# Shaping an antibody against a bacterial ubiquinone-binding protein

The target is a ubiquinone-binding protein from Cellvibrionales, possibly a single domain of it. The binding site spans several strands and a neighbouring helical stretch, mixing charged side chains, exposed backbone and small hydrophobic patches.

Target sequence: MTTSINRTALLSYSSQQMFNIVNDILSYPDYMDNCVGSEILKQNESSMVARLDLKKGFLQHSFTTHNTLQEPERIIMALEKGPFDKFKGEWVFKELDKNSCKVSLDLEFEFSSFAIGLASNQLFTSVANNLVDALTARAREVYG

The binder is an antibody Fv, which starts as: VH: QVQLVQSGAEVKKPGSSVKVSCKASGYTFTLYRSHWVRQAPGQGLEWMGWITPSYGRTQYNEKFKGRVTITADKSTSTAYMELSSLRSEDTAVYYCARLTSADDYWGQGTTVTVSS VL: DIQMTQSPSSLSASVGDRVTITCKASQNVADNLAWYQQKPGKAPKSLISSYNDRASGVPSRFSGSGSGTDFTLTISSLQPEDFATYFCQQPFGNLRTFGQGTKVEIK

Predicted complex (target, then binder):
């Protein structure tokens, strides 16, 4: 079963500011519930390979994405490694004016095992649904 | 070319401190964690901690918490590890490393000898 | 703390032998396990990440397998340059833990 997450927010931060918040994956464990670790495996100005570690109770998962960076407008996420048969995602940061943007997250995933995937689907769905709110709160901490 | 170049060997007395430097080049220093790992003679590898240079955030191995301080200078792309209250069992080679699992890079190591 | 236990602590082998080293974690590490090779007087070198991904330039005779808590490094046909000490390491949750090492010696 494919899970789809579609979230949009209008924020009083520029597209560049929100791009920087989203792309700062090394800080995610500091403020994102259930994210306990992160790592950049490889990076240049147009791409990043990054791993996230998620935990809730005895559920522990890591997944690695190859992120295509179109700074400051877009991040395209493809699966490199993880417990998915399907994973793709996209962040879009549409500039509305110098100090505001529309942030959109479109995420699609399907776990490779139905039995393991039921509880894991709930964990990933919860993390993804809370992601835009967590990033908004983080932007307030960093930029004021 | 990714390079990590460490400061030279040190001989220290028990109870003193040592500060080892690690100059990074060939990559964007602030985008990766810098790790410190030590190895006593004839022994295995022991992780000491890391720093994320962009914010100065650290995590330490509990064994060393209270004695180890890891810092970074973004302007010189240099990480530092300071170990205080030295004992003879702190005699080891100290490595800095960029441990990304896909492409790990290690400094040449710094020998610290603690003897009276 | 997650503890990593390697087995065996040392072994003797001949060129051409198949060598197997195991690593057991005290709790689930979500397939994050890495393997390192270290030759005397040198810094360690990454061989395997994410339990089965060979690092750049690592020969195909090195392979990793396992899941959860139990992981294996296999050298399918040992070469003279493979006599070294091997360490497993887990990086899950922003912590790093090394196994105690396995020394592979010439017979």
């Amino acid at each position: 079963m494919t899970t789809s997450i579609n979230r949009t927010a209008l924020l009083s931060y520029s597209s560049q500011q929100m791009f920087n918040i989203v792309n700062d994956i090394l800080s995610y464990p500091d403020y994102m519930d259930n994210c306990v670790g992160s790592e950049i495996l490889k990076q240049n100005e147009s791409s990043m390979v990054a791993r996230l570690d998620l935990k809730k109770g005895f559920l522990q998962h890591s997944f690695t994405t190859h992120n295509t960076l179109q700074e400051p407008e877009r991040i395209i996420m493809a699966l490199e490694k993880g417990p998915f048969d399907k994973f793709k995602g996209e962040w879009v940061f549409k500039e509305l004016d110098k100090n505001s943007c529309k942030v959109s997250l479109d995420l699609e995933f399907e776990f490779s095992s139905f039995a393991i995937g039921l509880a894991s689907n709930q964990l990933f769905t919860s993390v993804a649904n809370n992601l835009v709110d967590a990033l908004t709160a983080r932007a307030r901490e960093v930029y004021g | 070319q990714v390079q990590l170049v460490q400061s030279g060997a040190e001989v220290k007395k028990p109870g003193s401190s040592v500060k080892v430097s690690c100059k990074a080049s060939g990559y964007t220093f602030t985008l990766y964690r810098s790790h410190w790992v030590r190895q006593a003679p004839g022994q295995g590898l022991e992780w000491m901690g890391w720093i994320t240079p962009s914010y100065g955030r650290t995590q330490y191995n509990e064994k060393f918490k209270g004695r180890v301080t890891i810092t970074a200078d973004k302007s010189t792309s240099t990480a530092y590890m300071e170990l205080s209250s030295l004992r003879s069992e702190d005699t080891a080679v100290y490595y800095c490393a960029r441990l990304t699992s896909a492409d790990d890079y290690w400094g040449q190591g710094t020998t610290v000898t603690v003897s009276s | 703390d997650i503890q990593m236990t390697q087995s065996p602590s040392s072994l003797s082998a001949s060129v051409g032998d198949r060598v197997t080293i195991t690593c057991k974690a005290s709790q689930n590490v979500a397939d994050n396990l890495a393997w390192y090779q270290q030759k005397p007087g040198k810094a360690p070198k990454s061989l395997i990440s994410s339990y089965n991904d060979r690092a750049s330039g690592v020969p195909s005779r090195f392979s990793g397998s396992g899941s959860g808590t139990d992981f294996t490094l296999t050298i399918s046909s040992l070469q003279p340059e493979d006599f070294a000490t091997y360490f497993c390491q887990q990086p899950f949750g922003n912590l790093r833990t090394f196994g105690q090492g396995t020394k592979v010696e010439i017979k």

All structures and binding effects here come from computation, so laboratory measurements could tell a different story.

Binder residues are marked HC (heavy chain) or LC (light chain), and unmarked residues belong to the target. Numbering is sequential along each chain. Each trial modifies the baseline, meaning the best design so far.

## The light chain beside R51 and K81

Q: What does LC N32->Q / LC D53->E do, in CDR-L1 and CDR-L2?

A: The modelled interaction gets stronger, and both substitutions enter the baseline. Each adds one carbon while keeping the same chemical group. LC Q32 gives up a hydrogen bond to S62 but rests against both S62 and R51, while LC E53 preserves the salt bridge to K81. CDR-H3 also gains contact with E39 and L41. Longer reach may improve the fit, though neither substitution is tested alone.

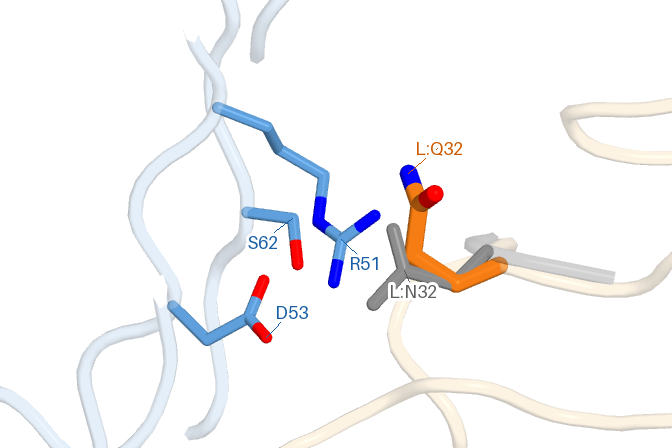
LC N32->Q beside R51, D53 and S62, with the old side chain in gray, the new one in orange and target residues in blue. Throughout, dashed lines are the polar contacts of just the one model drawn; only those that persist from model to model count as bonds in the text.

## The heavy chain along E39 to Q43

Q: How does HC L31->I / HC Y32->N fare in CDR-H1?

A: Predicted binding is about the same, so the baseline stays. HC L31 lies against Q43, whereas HC I31 only grazes L26, I40 and Q43. HC N32 loses the tyrosine's contact with I40, and the new CDR-H3 contacts disappear. The contacts do not explain why these losses cost so little.

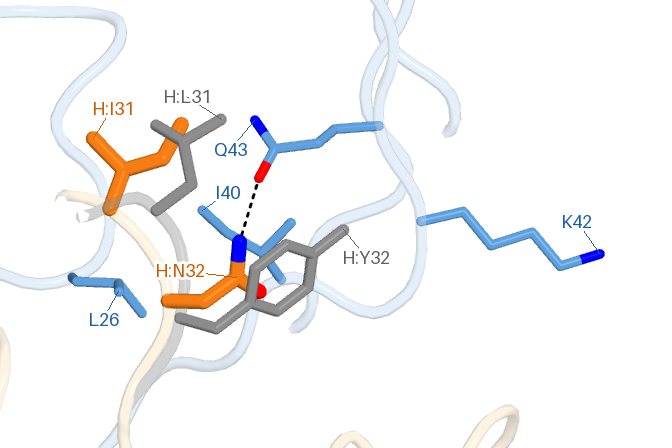
HC L31->I / HC Y32->N near L26, I40, K42 and Q43.

Q: What follows from HC T100->E / LC Q27->N / LC N94->D, in CDR-H3, CDR-L1 and CDR-L3?

A: This set is predicted to destabilize the complex and is dropped. HC T100 sits against E39 and L41, and a glutamate there brings negative charge close to E39. The side-chain hydrogen bond from HC S101 to E39 also goes, so repulsion is a plausible cause. LC D94 trades contacts with G37 and S38 for a backbone bond to V36, while LC N27 stays peripheral.

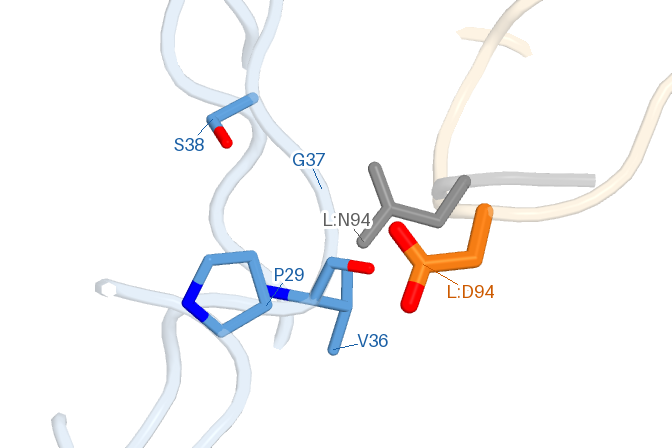
LC N94->D near P29, V36, G37 and S38.

Q: And HC Y32->F / LC P91->N, in CDR-H1 and CDR-L3?

A: The modelled interaction is essentially unchanged, and neither is kept. Without the hydroxyl, HC F32 still meets I40 and also reaches L41. LC N91 bonds to R51 through its backbone, as the proline does. Both positions keep their main contacts, which may explain the tie.

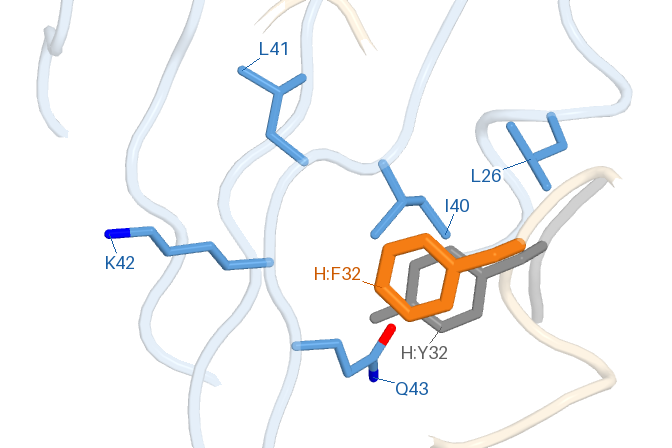
HC Y32->F with L26 and the stretch from I40 to Q43.

## The helical edge and the patch around V36

Q: What is the effect of HC R57->H / LC P91->A, in CDR-H2 and CDR-L3?

A: The modelled interaction gets weaker, so the baseline stands. HC R57 forms a salt bridge with D30, while the shorter, mostly neutral histidine offers only a hydrogen bond. LC A91 retains the backbone bond to R51, and CDR-L1 gains contacts with Q60, K81 and R51 while losing H61. The missing charge pair is the likelier cost.

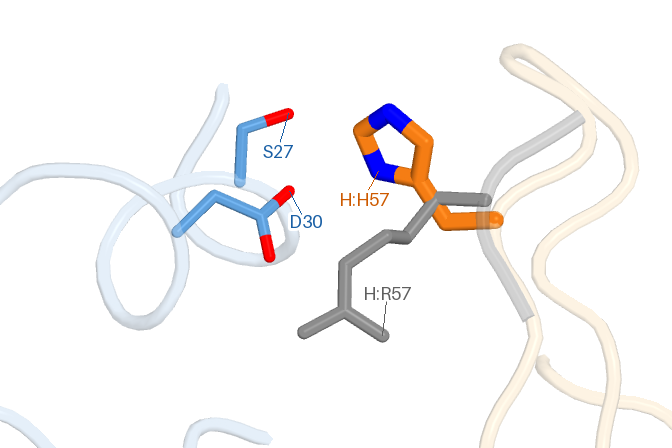
HC R57->H beside S27 and D30.

Q: What happens with LC E53->Y / LC F92->G, in CDR-L2 and CDR-L3?

A: The pair is predicted to destabilize the complex severely and is discarded. In the baseline, LC E53 pairs with K81, and LC F92 covers V36, D53 and Q60. The variant has no reliably predicted placement, so its contacts cannot be read. Removing both a charge partner and a broad aromatic surface is probably too much.

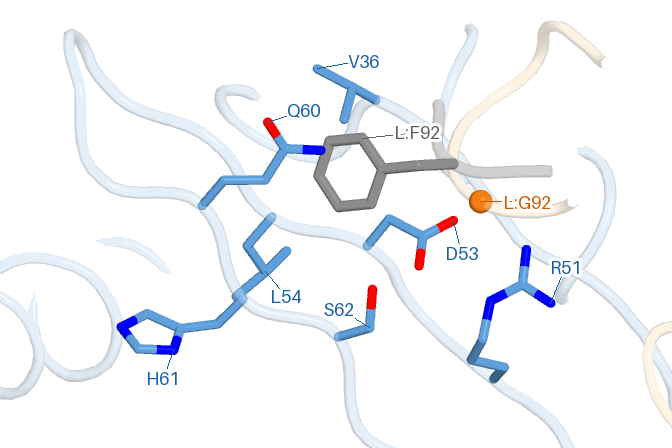
LC F92->G among target residues including V36, D53 and Q60.

## CDR-H1 and the light-chain loops

Q: Where does HC L31->F / LC P91->A lead?

A: To a stronger modelled interaction, and both join the baseline. HC F31 lies against Q43, as the leucine does, and LC A91 keeps the backbone bond to R51. LC N94 lets go of G37 and S38, but LC N28 settles against Q60, LC D31 forms a salt bridge with K81, and LC Q32 hydrogen-bonds to R51. These gains also accompany LC A91 in its earlier trial, hinting that replacing the proline helps CDR-L1 seat itself.

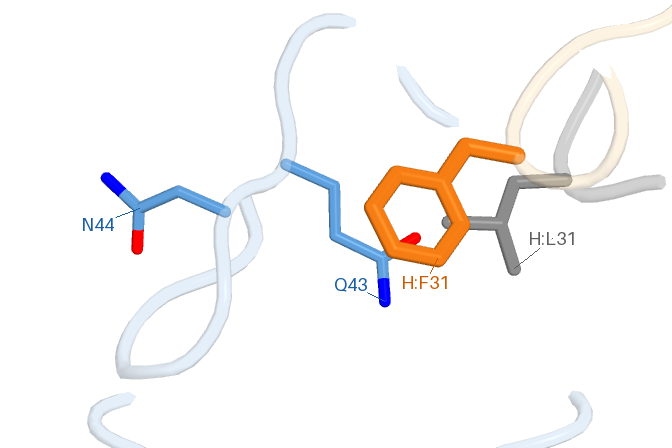
HC L31->F beside Q43 and N44.

Q: How about HC Y32->P / LC D31->S, in the first CDR of each chain?

A: The modelled interaction weakens, and the pair is set aside. In this baseline, HC Y32 touches K42 and hydrogen-bonds to the Q43 backbone, while LC D31 pairs with K81. Neither replacement holds a steady contact, and CDR-H3 loosens at E39 and L41. Lost reach, lost charge or proline's constraint on the loop could each contribute.

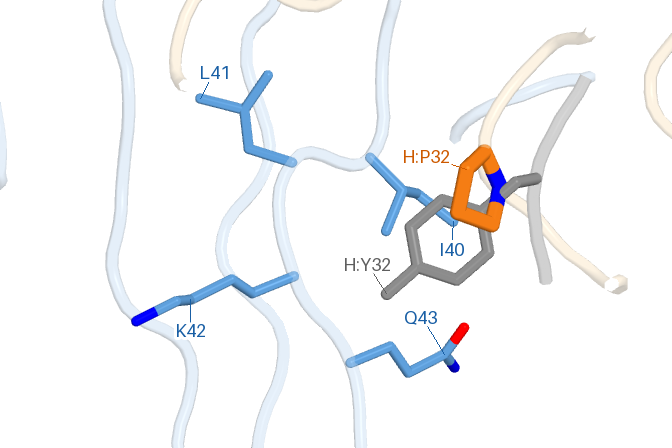
HC Y32->P next to I40, L41, K42 and Q43.

Q: What comes of HC R33->S / LC N28->S, in the same loops?

A: The modelled interaction gets much weaker, leaving the baseline in place. HC R33 hydrogen-bonds to the backbones of L26 and S38, linking helix and strand. Serine appears too short for that job and makes no lasting contact. LC S28 also loses the backbone bond to Q60, so the cost may be shared.

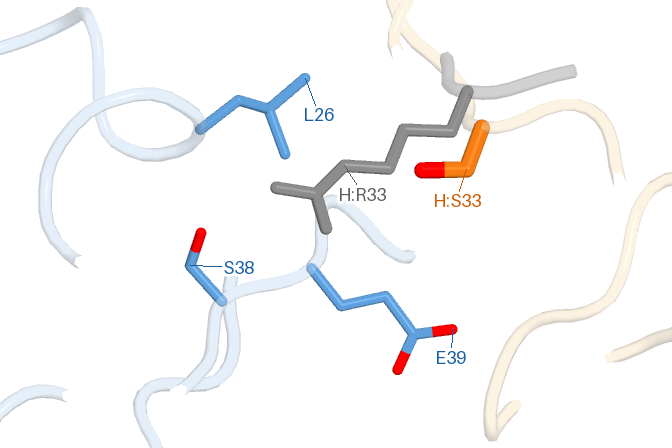
HC R33->S with L26, S38 and E39.

Q: What does HC Y32->V / LC A30->T / LC N94->F bring?

A: It is predicted to destabilize the complex and is not kept. LC T30 improves on alanine's glancing contact, meeting Q60 and H61 and bonding to S62, while LC F94 reaches P29. However, HC V32 loses K42 and Q43, and HC S101 loses its hydrogen bonds to E39. The heavy-chain losses seem to outweigh the gains, even with a new salt bridge from HC R33 to E39.

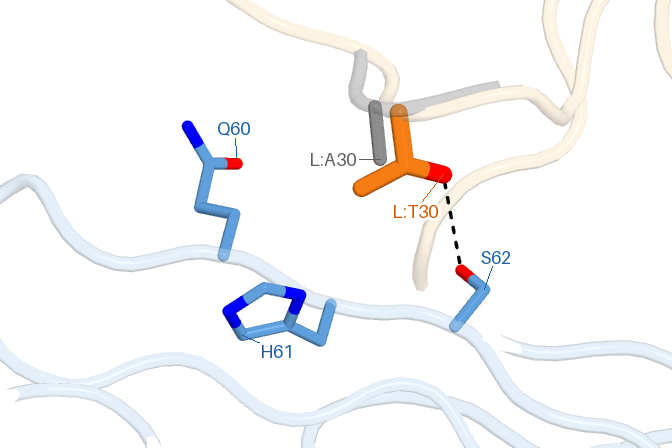
LC A30->T beside Q60, H61 and S62.

## CDR-L3 and the surrounding loops

Q: How does the complex respond to HC L99->Q / LC N28->Q / LC G93->V?

A: The modelled interaction becomes far weaker, and the set is dropped. In CDR-H3, HC Q99 only brushes E39, like the leucine. LC Q28 loses the backbone bond to Q60. LC V93 touches V36 but gives up glycine's backbone bond to target D53. Glycine permits close approaches and unusual backbone angles, which this bond may require.

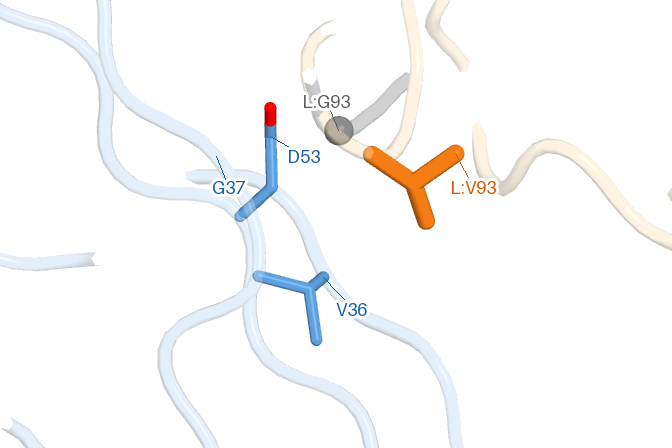
LC G93->V near target V36, G37 and D53.

Q: What about HC Y55->N / LC N28->Q / LC N94->L?

A: The combination is predicted to stabilize the complex and becomes the baseline. LC L94 keeps the backbone bond to V36 and adds contact with the nonpolar ring of P29. In CDR-H2, HC N55 loses tyrosine's hydrogen bond to S27, while LC Q28 this time retains the bond to Q60. The P29 contact may help, although LC F94 makes it too in a trial that loses ground.

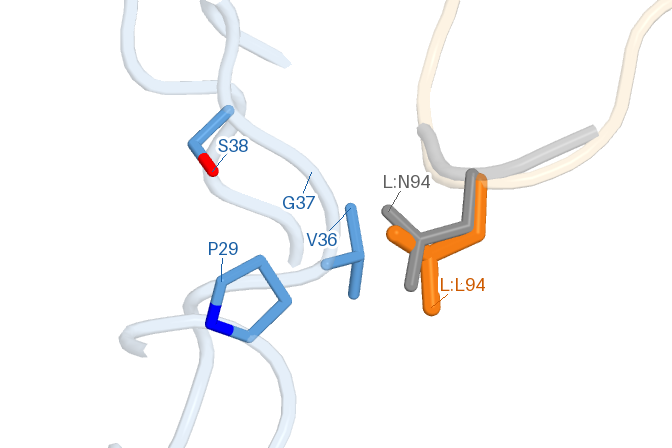
LC N94->L with P29, V36, G37 and S38.

Q: What results from HC F31->V / LC G93->V?

A: A weaker modelled interaction, so neither carries forward. HC V31 still meets Q43 and adds I40. LC V93 again exchanges the bond to target D53 for contact with V36, and LC Q28 loses its bond to Q60. The repeated pattern casts suspicion on replacing the glycine.

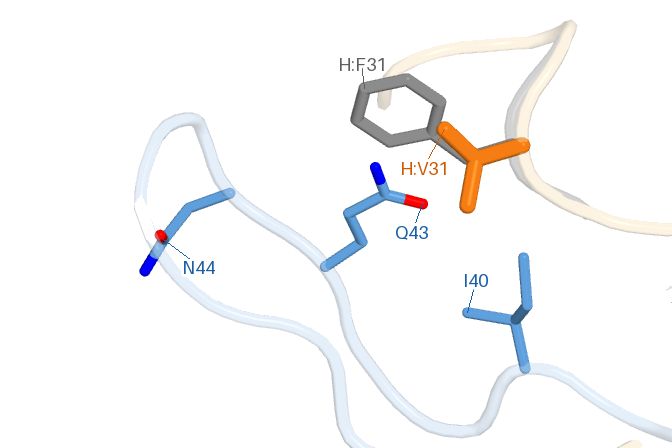
HC F31->V near I40, Q43 and N44.

Q: How do the adjacent substitutions LC F92->M / LC G93->N fare?

A: They are predicted to destabilize the complex greatly and are rejected. Of the phenylalanine's partners, V36, D53 and Q60, LC M92 keeps only Q60. LC N93 touches V36 and bonds to Q60 but lacks the backbone bond to target D53. CDR-H1 also loses contacts, suggesting a disturbance that spreads across the interface.

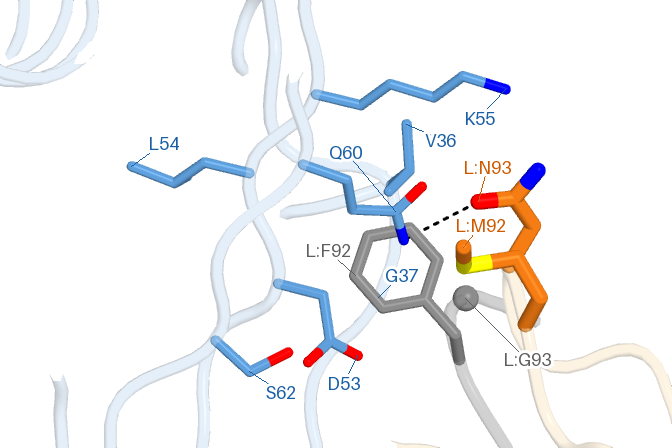
LC F92->M / LC G93->N among target residues including V36, D53, K55 and Q60.

Q: What does HC F31->L / HC Y32->F do?

A: The modelled interaction holds about level, and the baseline is retained. HC L31 keeps the contact with Q43. HC F32 stays on I40 but loses K42 and the hydrogen bond to Q43. This suggests that neither the HC F31 ring nor the HC Y32 hydroxyl is essential.

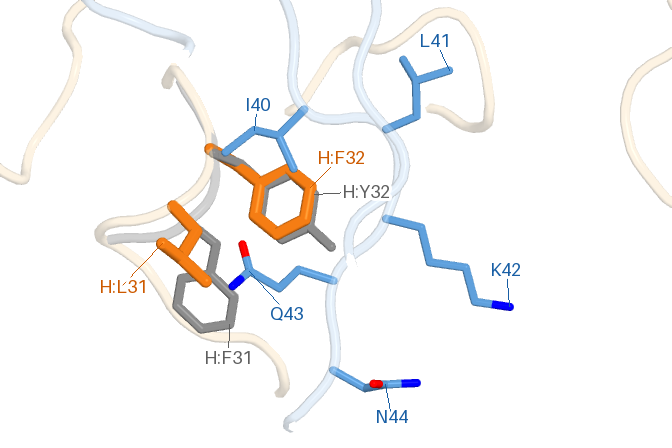
HC F31->L / HC Y32->F along I40 to N44.

Q: What happens with HC R57->K / LC S50->L / LC G93->W?

A: The modelled interaction weakens sharply, and none is adopted. HC K57 touches D30 without arginine's salt bridge, despite having the same charge. In CDR-L2, LC L50 only skims K81, as the serine does. Bulky LC W93 leans on V36 and K55, but the backbone bond to target D53 goes, as does the bond from LC A91 to R51. Added surface apparently cannot replace these polar links.

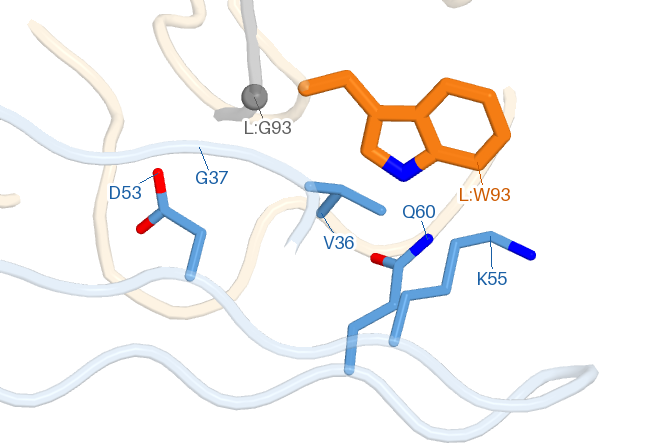
LC G93->W near target V36, G37, D53, K55 and Q60.

## The whole interface

The best design carries HC L31->F / HC Y55->N and LC N28->Q / LC N32->Q / LC D53->E / LC P91->A / LC N94->L. Its modelled interaction is much stronger than the starting design's, and its interface is predicted with confidence.

Final sequence: VH: QVQLVQSGAEVKKPGSSVKVSCKASGYTFTFYRSHWVRQAPGQGLEWMGWITPSNGRTQYNEKFKGRVTITADKSTSTAYMELSSLRSEDTAVYYCARLTSADDYWGQGTTVTVSS VL: DIQMTQSPSSLSASVGDRVTITCKASQQVADQLAWYQQKPGKAPKSLISSYNERASGVPSRFSGSGSGTDFTLTISSLQPEDFATYFCQQAFGLLRTFGQGTKVEIK

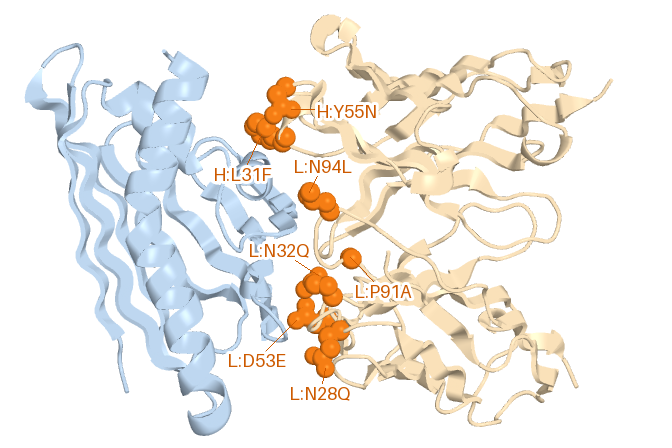
The final complex, with the target in pale blue, the binder in pale orange and side chains that differ from the start as orange spheres.

Because substitutions always come in groups, lessons about single positions are inferences. In CDR-L3, the predictions favor aromatic LC F92 over V36, D53 and Q60, next to LC G93 with its backbone bond to target D53. Small LC A91 and hydrophobic LC L94 fit on either side, and the nearby amide of LC Q32 suits R51.

They also favor complementary charges: HC R57 opposite D30, LC R96 (never varied) opposite E39, and acidic LC D31 and LC E53 around K81. Long HC R33 reaches the backbones of L26 and S38, while small, polar HC S101 bonds to E39. Along I40 to Q43 there is more freedom, with leucine or phenylalanine fitting HC position 31 and an aromatic ring best preserving contact at HC position 32.

The predictions argue against placing an acid beside E39, shortening HC R33 or HC R57, and removing the LC F92 ring. Most consistently, they argue against replacing LC G93, since every trial that does so weakens the modelled interaction.